# Side-chain swaps in a minibinder against heat shock protein 15

Target, heat shock protein 15: MSTLSAEKLRIDKWLWAARFFKTRSLAKAAIEGGKVQLGGQRVKVSREIVVGDQLRIRQGWDERDVIVLGLSDQRRGAPEAQALYEETEESIARREQSAQARKLAGGMIDRPPGKPDKRARRQIHRFQNLNDA

Starting binder: DEEDEEEQKEFVEDAENWFKNNKGYLTKEDLVFLLEPISDELEEMIQYAKQKGKFSPKLKKYYNRLLKLYKEVKREIQ

Folding the sequences together gives this model.
Amino acid sequence: MSTLSAEKLRIDKWLWAARFFKTRSLAKAAIEGGKVQLGGQRVKVSREIVVGDQLRIRQGWDERDVIVLGLSDQRRGAPEAQALYEETEESIARREQSAQARKLAGGMIDRPPGKPDKRARRQIHRFQNLNDA
Amino acid sequence: DEEDEEEQKEFVEDAENWFKNNKGYLTKEDLVFLLEPISDELEEMIQYAKQKGKFSPKLKKYYNRLLKLYKEVKREIQ
Repeated sequence: MSTLSAEKLRIDKWLWAARFFKTRSLAKAAIEGGKVQLGGQRVKVSREIVVGDQLRIRQGWDERDVIVLGLSDQRRGAPEAQALYEETEESIARREQSAQARKLAGGMIDRPPGKPDKRARRQIHRFQNLNDA
Repeated sequence: DEEDEEEQKEFVEDAENWFKNNKGYLTKEDLVFLLEPISDELEEMIQYAKQKGKFSPKLKKYYNRLLKLYKEVKREIQ
């Protein structure tokens, strides 16, 4: 077992090690795209975090509020990754309510109406059909 | 890794179910809201495959399904 000996770690590496994003490049892109907040503020990719910091992380249609419990520069299996953070009770409840509301209402979106994101980061023109593999 | 690919599978299945269950009730704003995470995931699957050096058969299956869903949602916006 190996953990980071320093008291801080870059947020992009931490997000990857904690398995919020599948590659470090994806973690960087998420931070640049505003999908990660520290203490309610957007951060730069180079920002360092410490144990006790609270992060808000958007993945797909869900957001999670987590408290950093540990730092690791190694990406291990899910149990070790899950030990690096704890989702707040409020965040868990919010996600469960949203999931239940989606099922009960025939899948109504839990985000407020009128918040479409039409910015260029969707970048639909980037996609290409895959040919035969 | 298997955990990553399982998450990719779950995303696609959730998106497909959500759209299927809500088709007919979605406004243009709802469709744009749905489309953004789908387009993000498609790009992330491509970058994931590039880093791994290949599109695994499982990842390719779910990428193609998600791309089909993406095109269907985009058509509904028009």

All structures and outcomes were computed rather than measured, with each effect judged by comparing predicted interfaces.

## Round 1: D4I+K60H

Binder D4, in helix 1, formed salt bridges with target R19 and R75 and touched K22, while K60 in helix 3 rested against target A133. My read on D4I+K60H was a large predicted loss in affinity. No reliable binding arrangement emerged. Removing an acid from between arginines was the likelier cause, though neither swap was tested alone.

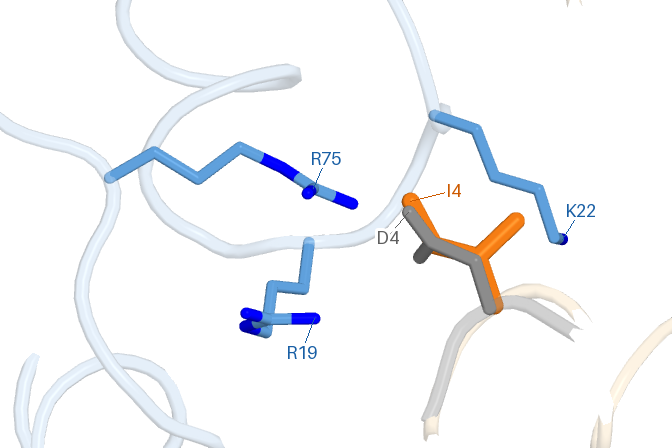
D4I overlaid on the earlier pose, with the old side chain gray, the new one orange, and target R19, K22 and R75 blue. Dashes in these pictures mark polar contacts in a single prediction; the text follows the consensus of the predictions, so the two can differ.

## Round 2: F33Y+P37R

In binder helix 2, F33 lay against target I109 and R111, and P37 against target G60 and W61. With both swaps made, predicted binding went up, and this became the running best. Y33 kept the old contacts and added a hydrogen bond to the target's W61 backbone, while R37 leaned on W61. The new hydroxyl may have helped, as may removing a proline from a helix, but their effects could not be separated.

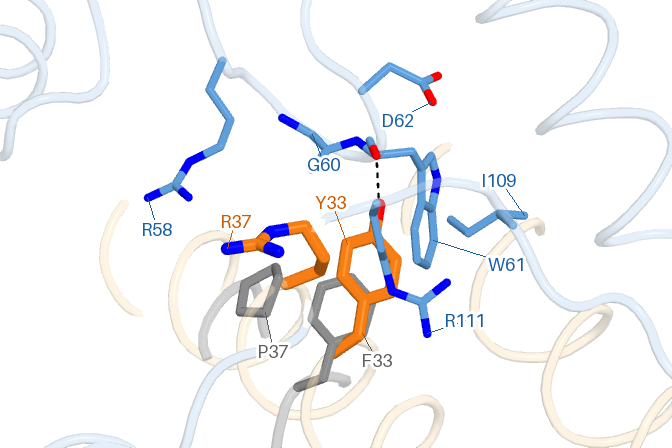
F33Y+P37R with target R58, G60, W61, D62, I109 and R111.

## Round 3: N22G+L67V

Binder N22, in helix 1, hydrogen-bonded to the backbone of target G106 and G107, and L67 in helix 3 grazed target F127. As modelled, N22G+L67V increased binding, and both swaps were carried forward. The binder shifted, leaving G22 in faint contact with target A105 and G106, and V67 with target N131. Smaller side chains perhaps allowed a better overall fit, but the contacts did not explain the gain.

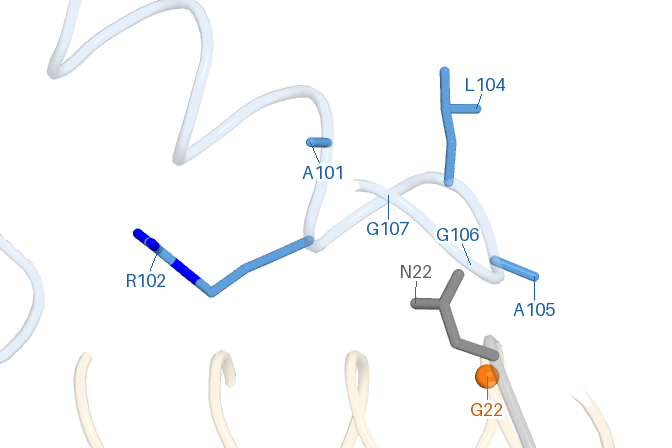
N22G beside target R102, L104, A105, G106 and G107.

## Round 4: D14L

Binder D14, in helix 1, sat against target W61. The D14L variant was predicted to lose affinity. Leucine still touched W61, although the binder moved. A greasy side chain often suits tryptophan, so the loss had no obvious explanation in the contacts. Possibly the negative charge was useful against this basic target.

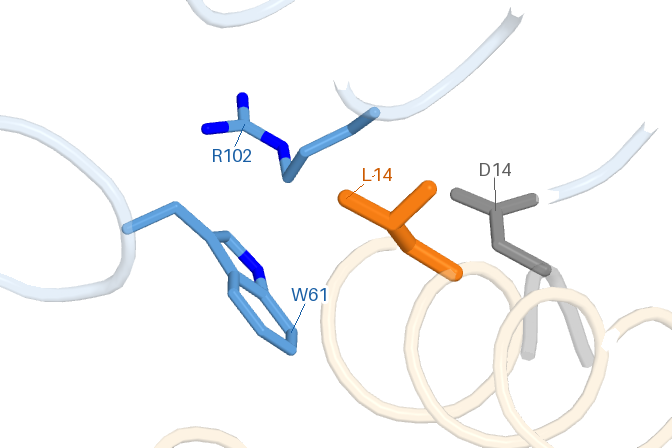
D14L with target W61 and R102.

## Round 5: E3Q+E7L

In binder helix 1, E3 formed a salt bridge with target R19, touched G77 and A78, and hydrogen-bonded to the A78 backbone. Binder E7 paired with target K22. I read the prediction for E3Q+E7L as a steep drop in affinity. The binder could no longer be placed with confidence, probably because the swaps together stripped negative charge from a surface facing a basic patch.

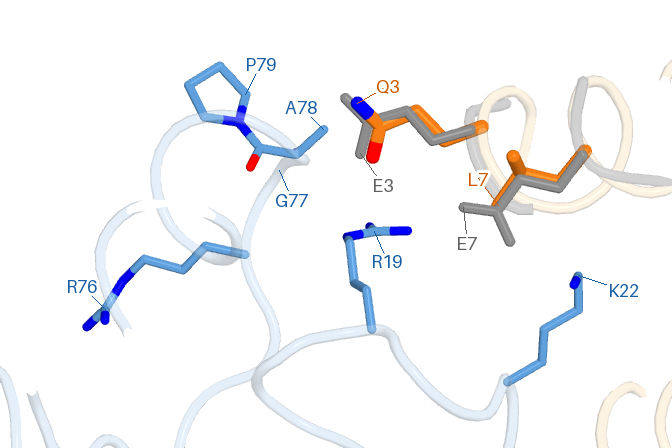
E3Q+E7L overlaid on the earlier pose, near target R19, K22, G77 and A78.

## Round 6: R37L

Binder R37 had rested on target W61 since round 2. With leucine there, computed binding fell sharply, and no dependable pose remained. Arginine's long, flat-tipped side chain may have suited the tryptophan better than branched leucine did. It was not strictly required, since the starting design had docked with proline here.

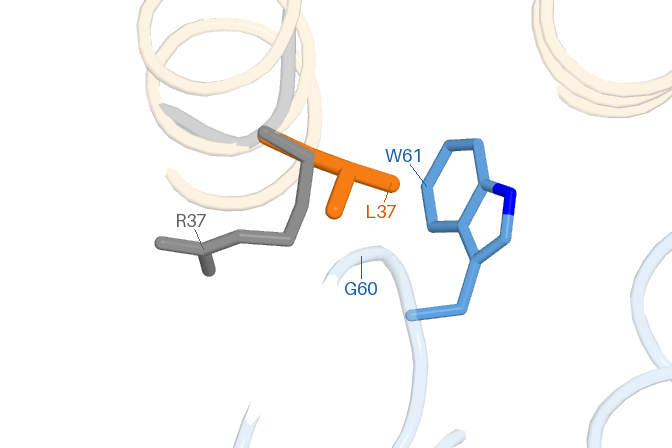
R37L overlaid on the earlier pose, beside target G60 and W61.

## Round 7: F11Q+E29K

Binder F11, in helix 1, packed against target W61, whereas E29 in helix 2 had no consistent partner. According to the prediction, F11Q+E29K greatly decreased binding. Q11 hydrogen-bonded to W61 and K29 stayed unengaged. As the binder shifted, its E7 pressed against target K22, but its E3 left target G77 and A78. Hydrogen bonds were probably a poor trade for aromatic packing, though the charge reversal could also have hurt.

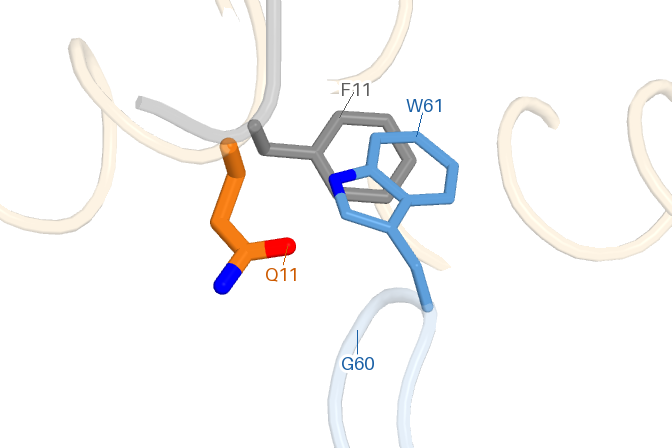
F11Q with target G60 and W61.

## Round 8: G22F+L34M

Binder G22 only brushed target A105 and G106, and L34 in helix 2 sat on target W61. The G22F+L34M variant was expected to lose affinity. F22 reached target K103 through G106, but M34 scarcely met W61. In the altered pose, binder D30 touched target G107, and binder R37 came near the similarly charged target R58. Looser packing on W61 and that repulsion may have outweighed the added contact.

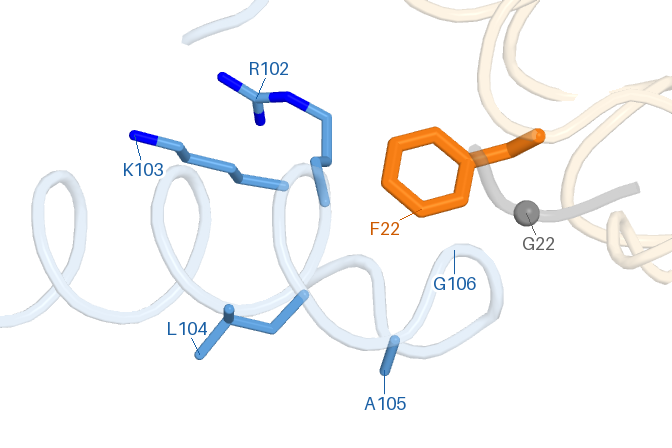
G22F alongside target R102, K103, L104, A105 and G106.

## Round 9: Y48A

Binder Y48, in helix 2, lay against target K22. My read on Y48A was a large loss in predicted affinity. No convincing complex formed with alanine. The ring likely gave the lysine's long hydrocarbon stem a surface that a methyl group could not supply.

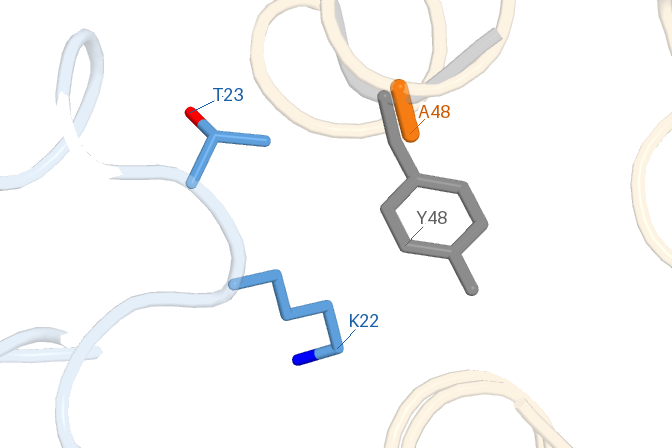
Y48A overlaid on the earlier pose, with target K22 and T23.

## Round 10: D40I

Binder D40, in helix 2, made a salt bridge with target K35. With isoleucine in its place, modelled binding went far down. I40 found no lasting partner and the binder moved. Despite some new packing on target K22 and T23, binder D1 lost target R75, E3 lost target G77, and A15 lost target W61. The bridge to K35 seemed to help hold the wider interface in register.

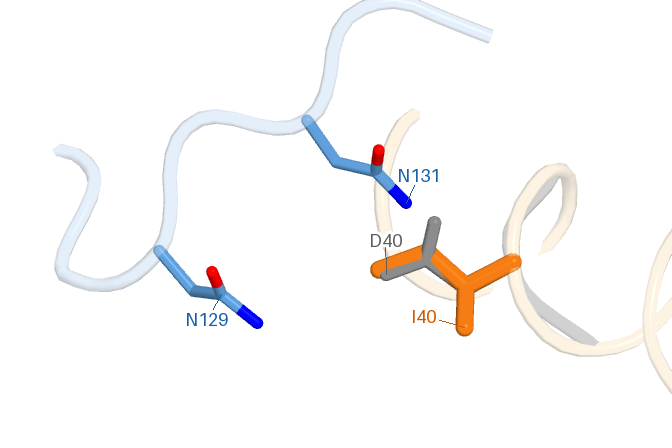
D40I with the old binder overlaid on the new pose, near target N129 and N131.

## Round 11: D4M+W18Y

In binder helix 1, D4 bridged target R19 and R75 and touched K22, while W18 contacted target W61 and R102. As modelled, D4M+W18Y decreased binding severely. The binder's placement became uncertain. This echoed round 1, where D4 also gave way to a hydrophobic residue, but the smaller ring at position 18 may have shared the blame.

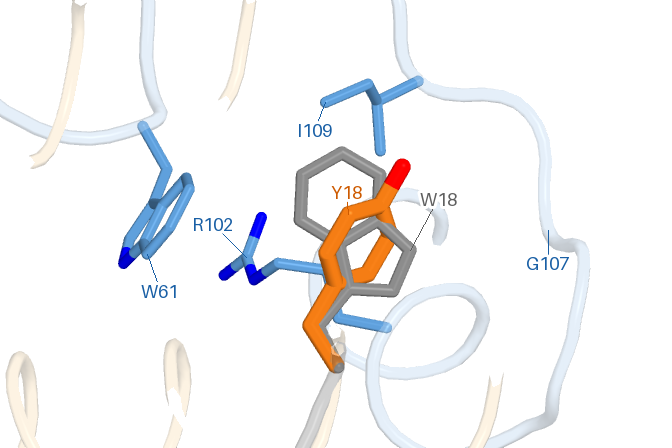
W18Y overlaid on the earlier pose, among target W61, R102, G107 and I109.

## Round 12: D1L+R37L

D1, at the binder's N terminus, formed salt bridges with target R19 and R75, and binder R37 touched target W61. The D1L+R37L variant was predicted to bind far more weakly, and it had no trustworthy pose. R37L had done that by itself, so this round said little about D1.

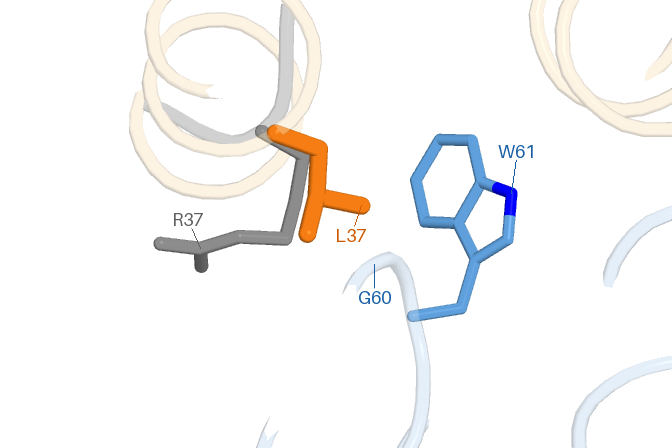
R37L from the paired swap, overlaid on the earlier pose with target G60 and W61.

## Round 13: D30V

Binder D30, in helix 2, had no persistent contact with the target. I read D30V as a predicted gain in affinity, and it became the running best. V30 only skimmed target I109, but the binder resettled, bringing its V32 onto target R121, Y33 onto target P112, and E36 onto target A120. The benefit looked indirect: losing a charge near a hydrophobic residue may have let helix 2 sit more snugly.

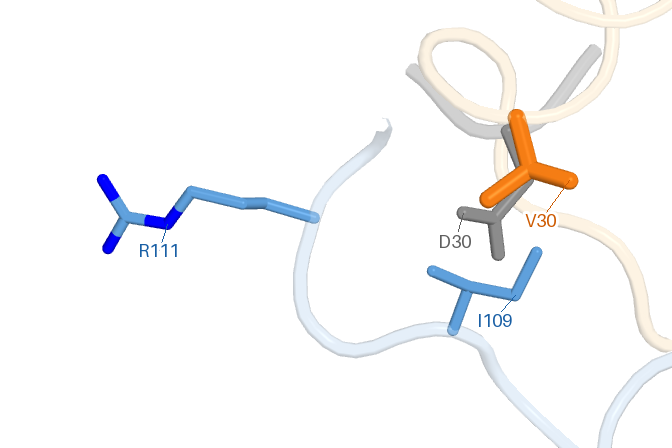
D30V with target I109 and R111.

## Round 14: E7W+Y25Q

Binder E7 paired with target K22, and Y25, in the loop after helix 1, touched target A105. Once both were swapped, expected binding dropped steeply, with no clear docking position. As in round 5, losing the acid facing K22 was a plausible cause, but E7 was never changed alone.

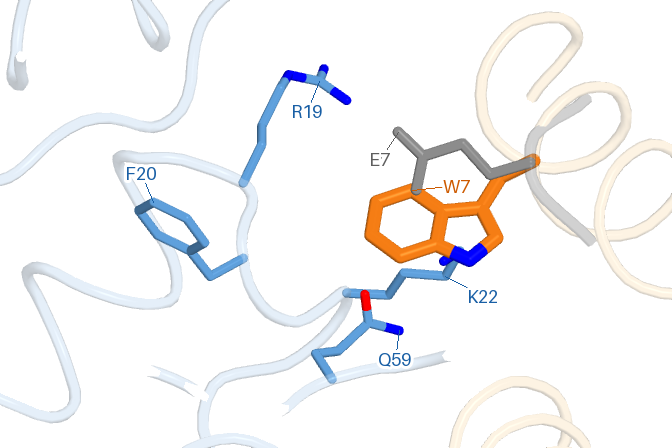
E7W overlaid on the earlier pose, near target R19, F20, K22 and Q59.

## Round 15: L26K+Y33L

Binder loop residue L26 grazed target G107, while Y33 hydrogen-bonded to the target's W61 backbone and lay against P112 and P113. According to the prediction, L26K+Y33L greatly decreased binding. K26 made no stable contact, and L33 kept only P112. The binder shifted, pulling its D14 and A15 off target W61 and its D1 off target R75. Leucine probably could not span the target loops as tyrosine had, although the added lysine may also have mattered.

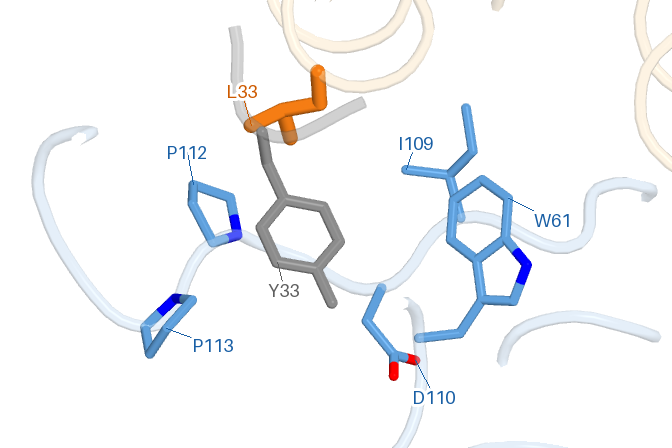
Y33L with target W61, I109, D110, P112 and P113.

## Round 16: E43L+K60L

Binder E43, in helix 2, formed a salt bridge with target R126, and binder K60 now rested on target L130. The E43L+K60L variant suffered a large loss in computed affinity and could not be positioned reliably. I suspected the missing bridge, but K60 also changed in round 1, so its role stayed open.

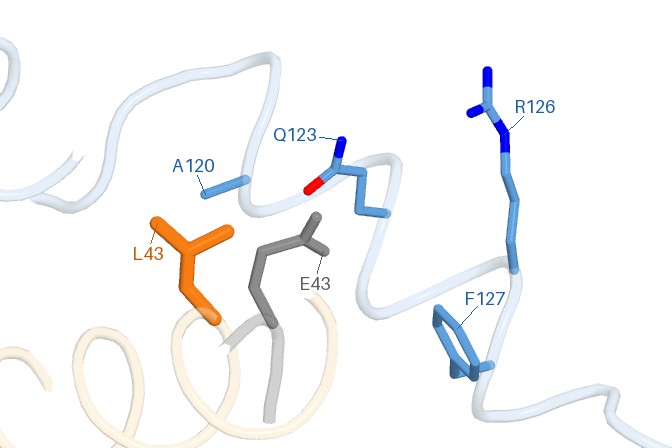
E43L overlaid on the earlier pose, with target A120, Q123, R126 and F127.

## Round 17: D14R+K68A

Binder D14 touched target W61, and K68 in helix 3 just reached target N129. My read on D14R+K68A was a large predicted loss in affinity. R14 stayed on W61, while A68 had no regular partner. In the shifted pose, binder R37 hydrogen-bonded to the target's G60 backbone, but the contacts with target R121, P112 and A120 disappeared. Together with D14L, this suggested a preference for aspartate at position 14, though K68A may have contributed.

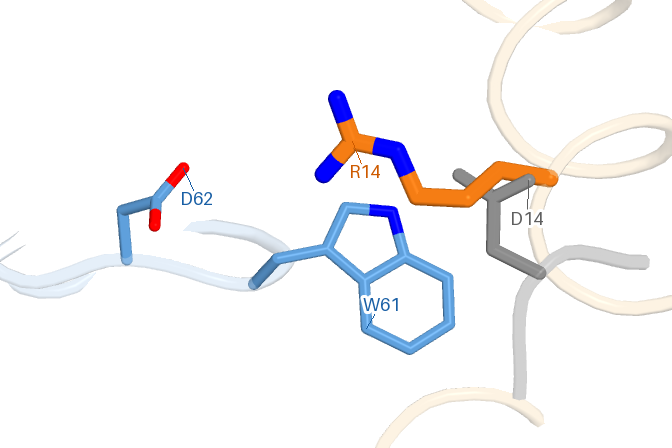
D14R beside target W61 and D62.

## The overall best and what the target favored

The best design carried N22G+D30V+F33Y+P37R+L67V, had a confidently modelled interface, and was predicted to bind far better than the start.

Final binder: DEEDEEEQKEFVEDAENWFKNGKGYLTKEVLVYLLERISDELEEMIQYAKQKGKFSPKLKKYYNRLVKLYKEVKREIQ

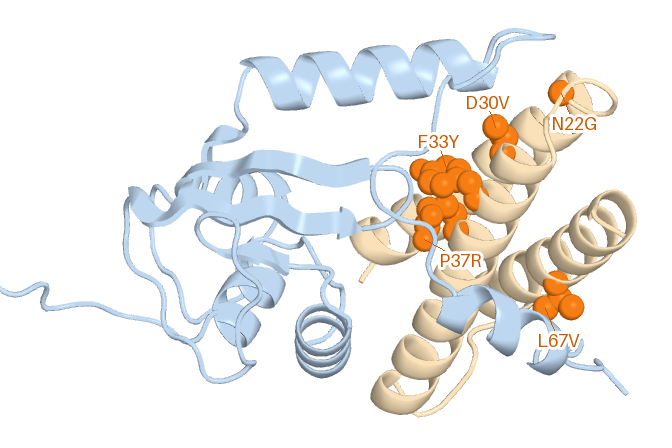
The final complex, with the target pale blue, the binder pale orange, and side chains that differ from the start as orange spheres.

The predictions favored acids facing the target's basic residues: binder D1, E3, D4 and E7 at target R19, K22 and R75, binder D40 at target K35, and binder E43 at target R126. Of these, only D40 was tested alone. Target K22 also appeared to want a large side chain, such as the tyrosine at binder position 48.

Around target W61, the preferred binder had aromatics at 11 and 18, aspartate at 14, leucine at 34, arginine at 37, and a tyrosine at 33 that reached the target backbone. Single swaps supported D14 and R37, while the rest relied on paired swaps. Where contact was light, the predictions favored valine at 30 and, as a pair, glycine at 22 with valine at 67.

They argued against trading salt-bridging acids for hydrophobic residues, shrinking the interface aromatics, or assuming that any neighbor of target W61 would do better as leucine. The only acid replaced with a predicted benefit was binder D30, which had no steady partner to lose.